User: The target is an excisionase family DNA binding domain-containing protein, or possibly one domain of it.

Target sequence: MVEPYKPIYTVKEAAGVLRVNPTKVYELINTKKLPSLLLGQRKIRGSDLERFIMTYPVAEIEEGGTSQ

Starting minibinder, 93 residues: HKLLYRLINRRLLRRRQRLQRRADRIVQRIRRKGDDPRAKRLRERFYRFDQALDDLDGPGPDDPPSREFERSLDTTERRIDRGERAAERYLAQ

A model of the two together, with the target as the first chain:
């Protein structure tokens, strides 16, 4: 069953939604790929999380096709 | 005394926020320098500090101040100090 997005997530909750370690979420925040709020603790708007999932580039073949 | 608890607890929570901001600034400095494996390990270290700070159960505003919360801030601050020295060595290269 798919539940609607919450208005606000903790980093741990967002990591669960994305199925990644929380440290990956901190990296996404620090590279400005995922907006965040600092409300005593770091929080993520549900709308920003939804947008991130809907717009994040898909991986296809990246082993040697791009230059550094 | 509830007002006193609120003042002390607000000060402790602001200290947590300052530690998180400090860690974030160090991460940004590392990122601007490079993205090699050493840079990634250093950033990961600071992300774990951020997570440790976020996972602390801070006292409610009317609760007695928590010595365990304050000790956790002290511990994390010492770890950030040490991590910053490692980051400075990386940044100097």
């Amino acid at each position: 069953m798919v539940e609607p997005y919450k208005p606000i997530y903790t980093v741990k909750e967002a990591a669960g939604v994305l199925r990644v370690n929380p440290t990956k979420v901190y990296e996404l925040i620090n590279t400005k790929k995922l907006p965040s709020l600092l409300l005593g603790q770091r929080k993520i708007r549900g709308s920003d999380l939804e947008r991130f999932i809907m717009t994040y580039p898909v991986a296809e073949i990246e082993e040697g096709g791009t230059s550094q | 005394h509830k007002l006193l608890y609120r003042l002390i607890n607000r000060r402790l929570l602001r200290r947590r926020q300052r530690l998180q901001r400090r860690a974030d600034r160090i991460v940004q400095r590392i990122r601007r320098k490079g993205d090699d494996p050493r840079a990634k390990r250093l950033r990961e270290r600071f992300y774990r500090f951020d997570q440790a700070l976020d996972d602390l159960d801070g006292p409610g505003p009317d609760d007695p101040p928590s010595r365990e919360f304050e000790r956790s801030l002290d511990t994390t601050e010492r770890r950030i100090d040490r991590g910053e020295r490692a980051a400075e060595r990386y940044l100097a290269q």

Where does the binder sit?

Advisor: The target's site has a helical part, including P22, T23, Y26, E27, N30 and T31, and a loop from L38 to R42. Binder helices 1 and 2 lie against both. All structures and outcomes here are model predictions, so experiments might show something different.

User: The first trial is D24N+R31Y+R48G. On helix 1, D24 forms a salt bridge with target R42 and R31 rests on target T31; on helix 2, R48 grazes target T23. How would you describe the impact on binding?

Advisor: Negative, by prediction. No reliable binding pose emerges. Losing the salt bridge may contribute, but the three edits cannot be separated here.

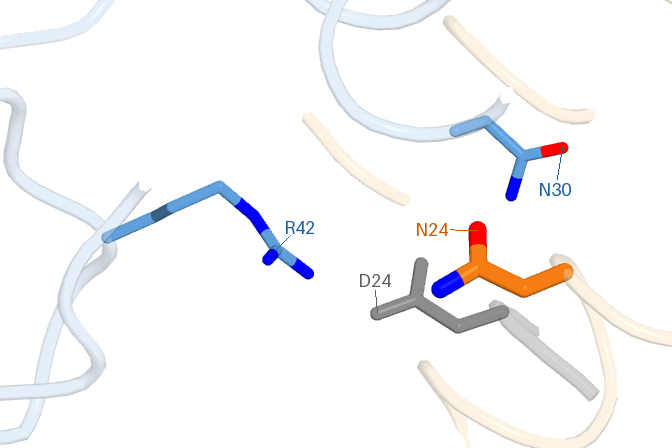
D24N near target N30 and R42, with the old side chain gray, the new one orange and target residues blue. In every panel, a dashed line is a polar contact in that particular model; a bond that most other predictions lack is treated as absent in the text.

User: Q17 on helix 1 leans on target L38, while D74 on helix 3 has no lasting target contact. Does binding get worse or better with Q17E+D74S?

Advisor: Most likely neither, as modelled. E17 still meets target L38, and binder R31 adds a hydrogen bond to target N30 without evident benefit. The starting design remains the current lead.

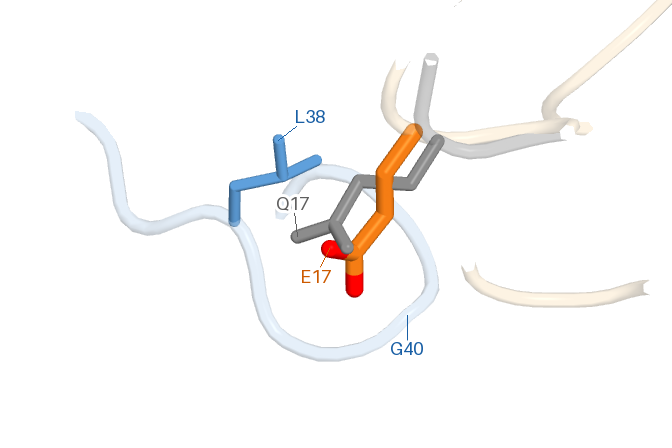
Q17E beside target L38 and G40.

User: D57 lies in a binder loop and does not steadily touch the target. Gain, loss or no change from D57E?

Advisor: No change is predicted. E57 finds no partner either, so lengthening the acid probably matters little. The edit is dropped.

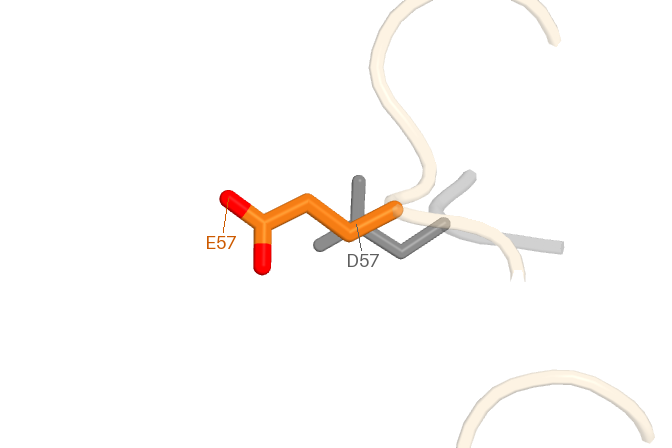
D57E, with no target residue near enough to draw.

User: V27 on helix 1 touches target N30. D54 on helix 2 hydrogen-bonds to target Y26, to the backbone of target R42 and, through its own backbone, to target Q41. Would V27S+D54P leave binding unaffected?

Advisor: No, predicted binding drops, and the binder cannot be placed with confidence. Proline lacks both a carboxylate and a backbone NH, and it strains helices, though V27S may share the blame.

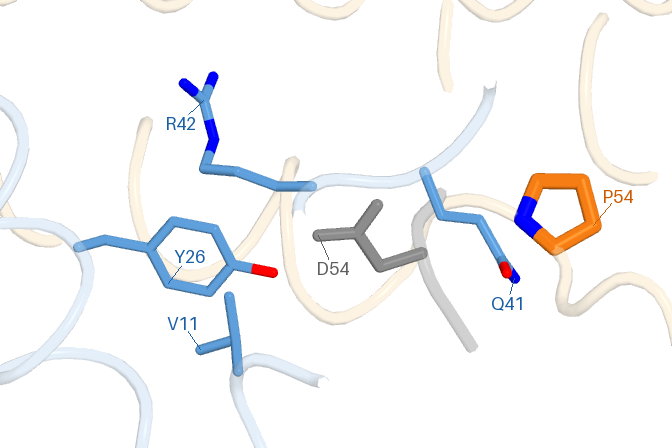
D54P laid onto the earlier design's pose, with target V11, Y26, Q41 and R42.

User: What is the impact of D24N alone, at the residue paired with target R42?

Advisor: Negative, most likely, with no dependable predicted pose. Asparagine is about the size of aspartate but neutral, which suggests that the charge facing the target's arginine is what counts.

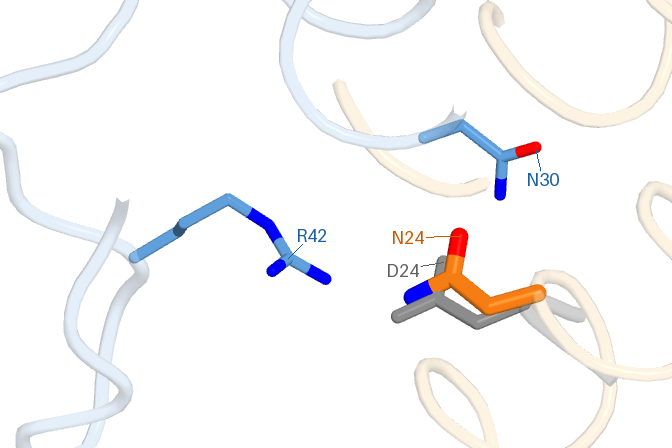
D24N with target N30 and R42.

User: Along helix 1, L13 has no stable contact, Q17 lies against target L38, and Q20 brushes target L38 and G40. Is binding worse or better with L13I+Q17E+Q20T?

Advisor: Far better, by prediction, and this becomes the current lead. I13 grazes target G40 and T20 sits against target L38. E17 contacts both and hydrogen-bonds to the backbone of target G40, while binder D54 settles against target R42. Glycine leaves its backbone accessible, which may suit a carboxylate. Since Q17E brought no gain alongside D74S, its new neighbours may help position it.

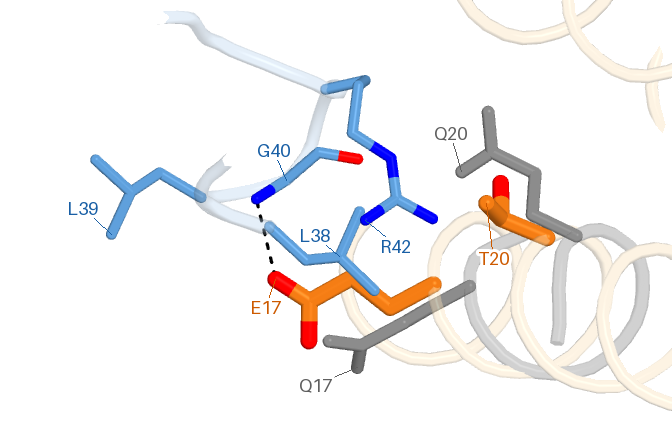
Q17E+Q20T against target L38, L39, G40 and R42.

User: Q28 on helix 1 hydrogen-bonds to both the side chain and backbone of target N30. Gain, loss or no change from Q28D?

Advisor: No change in computed binding. D28 hardly reaches target N30, so those bonds seem dispensable, perhaps because water can replace them. The current lead keeps Q28.

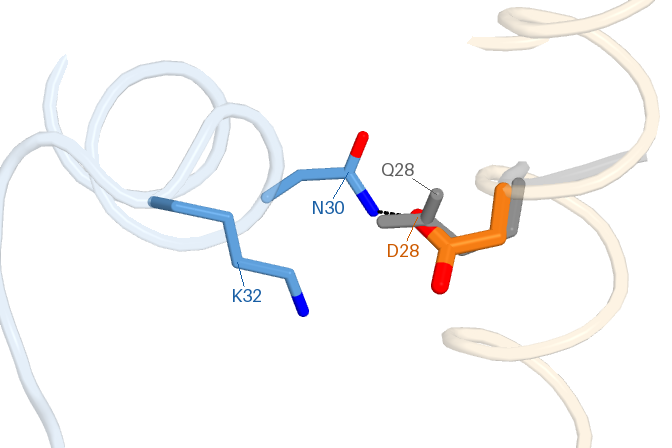
Q28D near target N30 and K32.

User: A23 on helix 1 has no regular partner on the target. Is it true that A23S leaves binding unaffected?

Advisor: No, predicted binding rises, and A23S joins the current lead. S23 has no steady target contact either, and binder E44 loses its hydrogen bond to target T23. The contacts do not explain this gain.

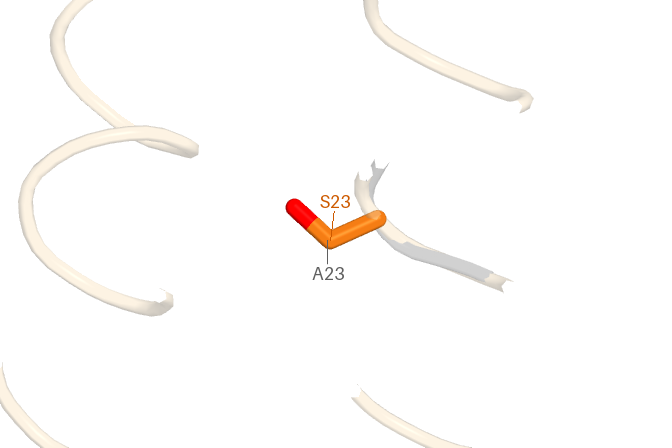
A23S, with no target residue within drawing range.

User: E17 touches target L38 and G40 and bonds to the latter's backbone. How would you describe the impact of reverting it with E17Q?

Advisor: Negative, as modelled. Q17 keeps only target L38, and a new backbone hydrogen bond from binder L56 to target Q41 does not compensate. This isolates glutamate's value in the present setting, probably as the stronger acceptor for a backbone NH. E17 stays.

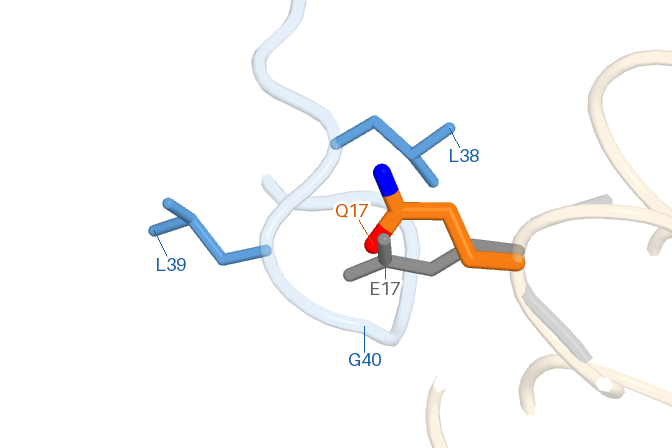
E17Q beside target L38, L39 and G40.

User: T20 rests against target L38. Does T20M make binding worse or better?

Advisor: Neither, by prediction. M20 meets the same leucine, suggesting that either threonine's methyl group or methionine's longer chain offers enough nonpolar surface. T20 is retained.

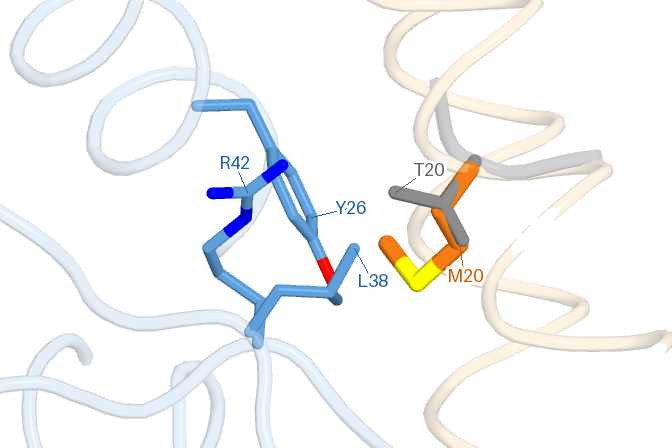
T20M with target Y26, L38 and R42.

User: D54 bonds to target Y26, Q41 and R42, and its helix 2 neighbour D55 skims target K12. Gain, loss or no change from D54S+D55Y?

Advisor: A large predicted loss, leaving no trustworthy pose. Serine is probably too short to bridge the target's helix and loop as aspartate does, although the bulky tyrosine could also interfere.

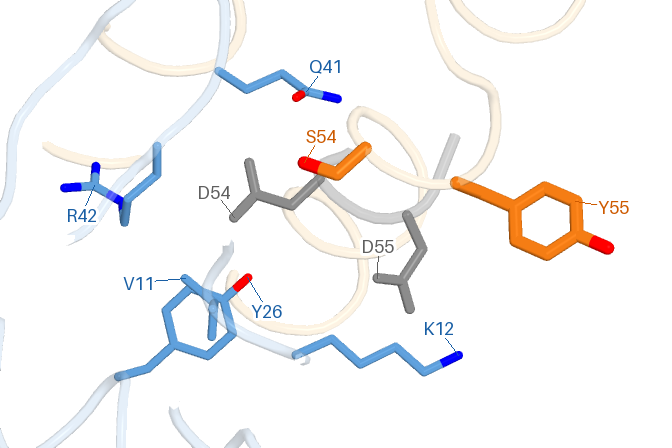
D54S+D55Y among target V11, K12, Y26, Q41 and R42.

User: D50 on helix 2 lies against target Y26 and hydrogen-bonds to it through the binder backbone. Loop residue G58 has no consistent contact. Would D50Q+G58A leave binding unaffected?

Advisor: No, binding is predicted to rise, and both edits enter the current lead. Q50 stays against target Y26 without that bond, and A58 gains no contact. A neutral amide may suit the aromatic ring better, or alanine may stiffen the loop; neither edit is tested alone.

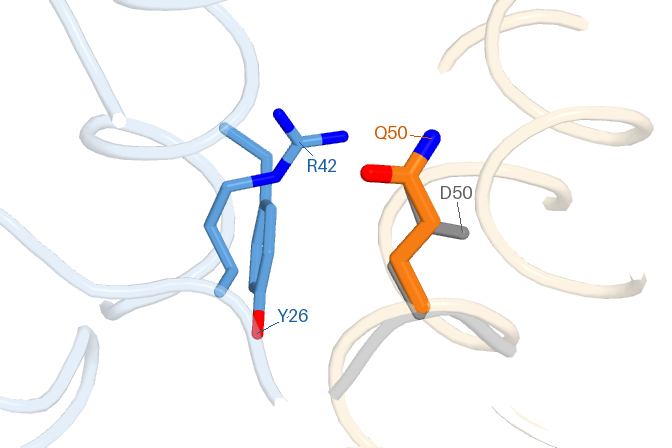
D50Q next to target Y26 and R42.

User: I13 now sits against target G40, and D54 retains its three hydrogen bonds. What is the impact of I13Y+D54F?

Advisor: Strongly negative, by prediction, with no convincing placement on the target. Phenylalanine cannot supply aspartate's side-chain hydrogen bonds, and either new ring might crowd the target's loop.

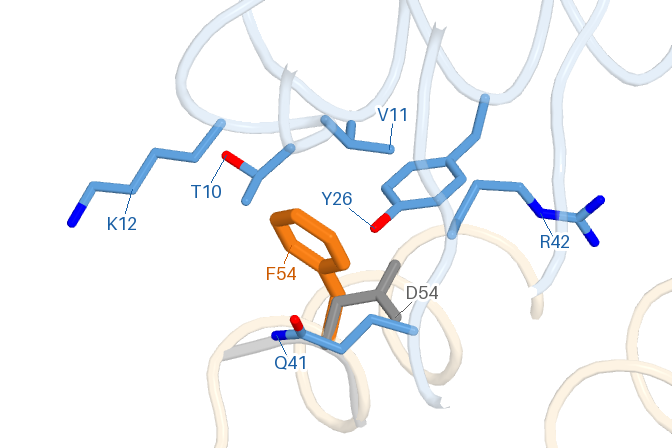
D54F laid onto the earlier design's pose, with target T10, V11, K12, Y26, Q41 and R42.

User: E17 engages target L38 and G40, while Q50 touches target Y26. Worse or better with E17Q+Q50F?

Advisor: Far worse, as computed. F50 contacts target Y26 and R42, but Q17 loses its hold, I13 leaves target G40, and binder R31 comes near the similarly charged target K32. The drop exceeds that from E17Q alone in an earlier lead, so phenylalanine may add harm by shifting the binder.

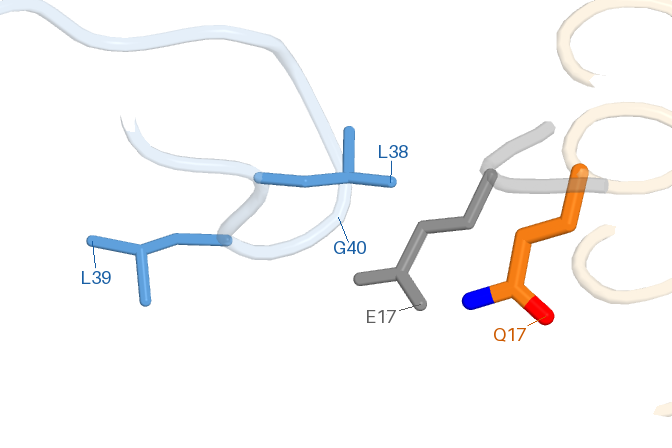
E17Q near target L38, L39 and G40.

User: R16 on helix 1 hydrogen-bonds to the backbone of target G40 and lies along target Q41; Q50 rests on target Y26. Gain, loss or no change from R16F+Q50L?

Advisor: A predicted loss. F16 touches both loop residues without the hydrogen bond. L50 keeps target Y26 and adds a backbone bond to it, as binder L56 does to target Q41. However, I13 parts from target G40 and binder Y47 from target N30. Arginine's missing bond is a plausible cause, though Q50L may contribute.

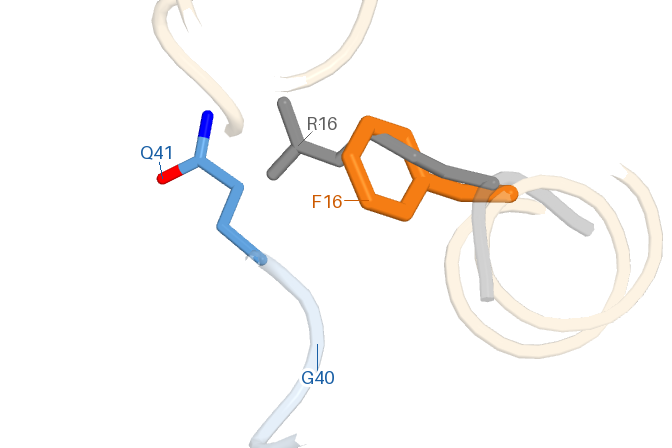
R16F beside target G40 and Q41.

User: E44 on helix 2 is close to another acid, target E27, and D54 links target Y26, Q41 and R42. Is binding unaffected by E44D+D54A?

Advisor: No, predicted binding falls sharply. D44 just brushes target T23, and A54 holds only target Q41, by touch and a backbone bond. Binder R43 gains a salt bridge and Y47 a hydrogen bond with target E27, while Q51 trades contact with target P22 for a backbone bond to target Y26. These additions apparently cannot replace the D54 carboxylate, though E44D is not isolated.

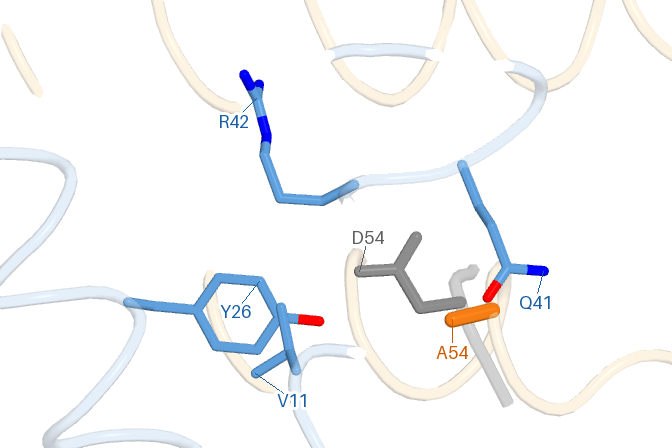
D54A with target V11, Y26, Q41 and R42.

User: R16 and E17 both bond to the backbone of target G40, and Y47 on helix 2 spreads across target T23, Y26, E27 and N30. How would you describe the impact of R16Y+E17L+Y47T?

Advisor: Strongly negative, as modelled, and no credible complex emerges. The edits probably weaken both parts of the interface at once, removing polar links to the loop and a broad ring from the helix.

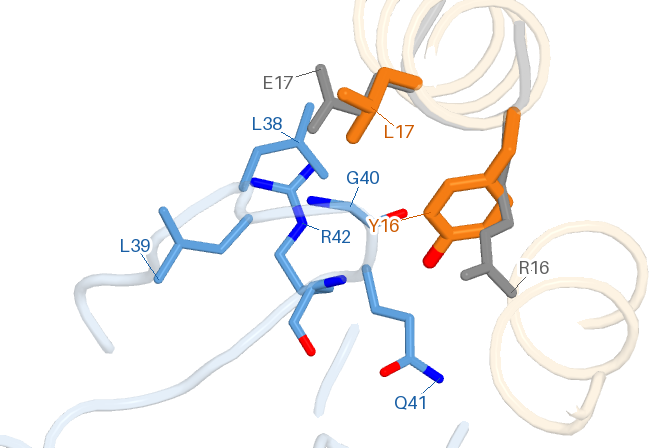
R16Y+E17L laid onto the earlier design's pose, with target L38, L39, G40, Q41 and R42.

User: I13 contacts target G40, and Y47 covers those four residues of the target's helix. Does binding get worse or better with I13E+Y47E?

Advisor: Far worse, by prediction. E13 scarcely meets target G40, and E47 keeps only target Y26 and E27. R16 loses its bond to target G40 and Q51 its contact with target P22, although Q50 bonds to target N30 and D54 leans on target Q41. Replacing a ring with an acid beside target E27 likely costs coverage and adds repulsion, but I13E may also hurt.

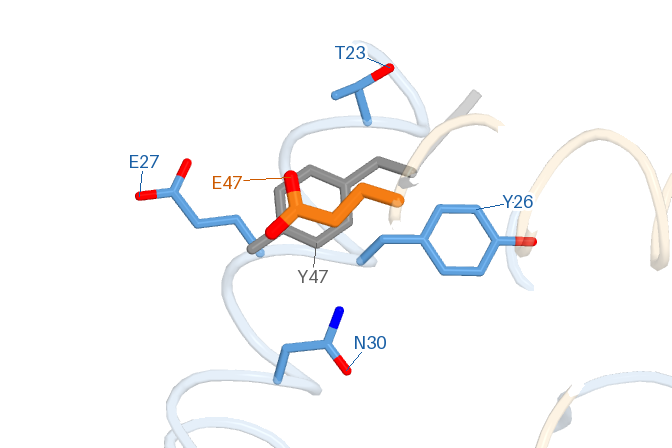
Y47E facing target T23, Y26, E27 and N30.

User: Which design is best overall?

Advisor: The one carrying L13I+Q17E+Q20T+A23S+D50Q+G58A, which is predicted to bind far better than the start and has a confidently modelled interface.

Final sequence: HKLLYRLINRRLIRRRERLTRRSDRIVQRIRRKGDDPRAKRLRERFYRFQQALDDLDAPGPDDPPSREFERSLDTTERRIDRGERAAERYLAQ

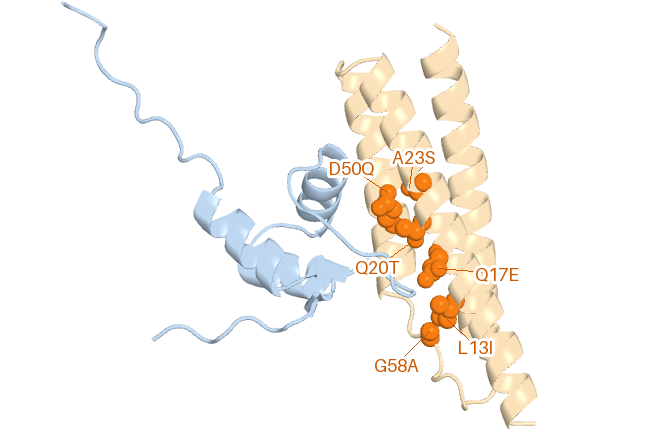
The final complex, with the target pale blue, the binder pale orange and side chains that differ from the start as orange spheres.

User: What does this target want from a binder?

Advisor: The predictions favor well-placed acids facing the target's loop. Single edits support E17, which reaches the backbone of target G40, and D24, which pairs with target R42. D54 ties target Y26 to the loop, and every variant replacing it fares worse, though always alongside another edit.

Combined edits also point to arginine at binder position 16 for bonding to the loop backbone, isoleucine at 13 against target G40, tyrosine at 47 across the target's helix, and glutamine at 50 beside target Y26. Position 20 accepts threonine or methionine against target L38, position 28 tolerates aspartate, and serine at 23 helps for no visible reason.

The predictions disfavor neutralizing binder positions 17, 24 or 54, trading Y47 for a small or acidic residue, and putting hydrophobic side chains where polar ones bond to the target's backbone.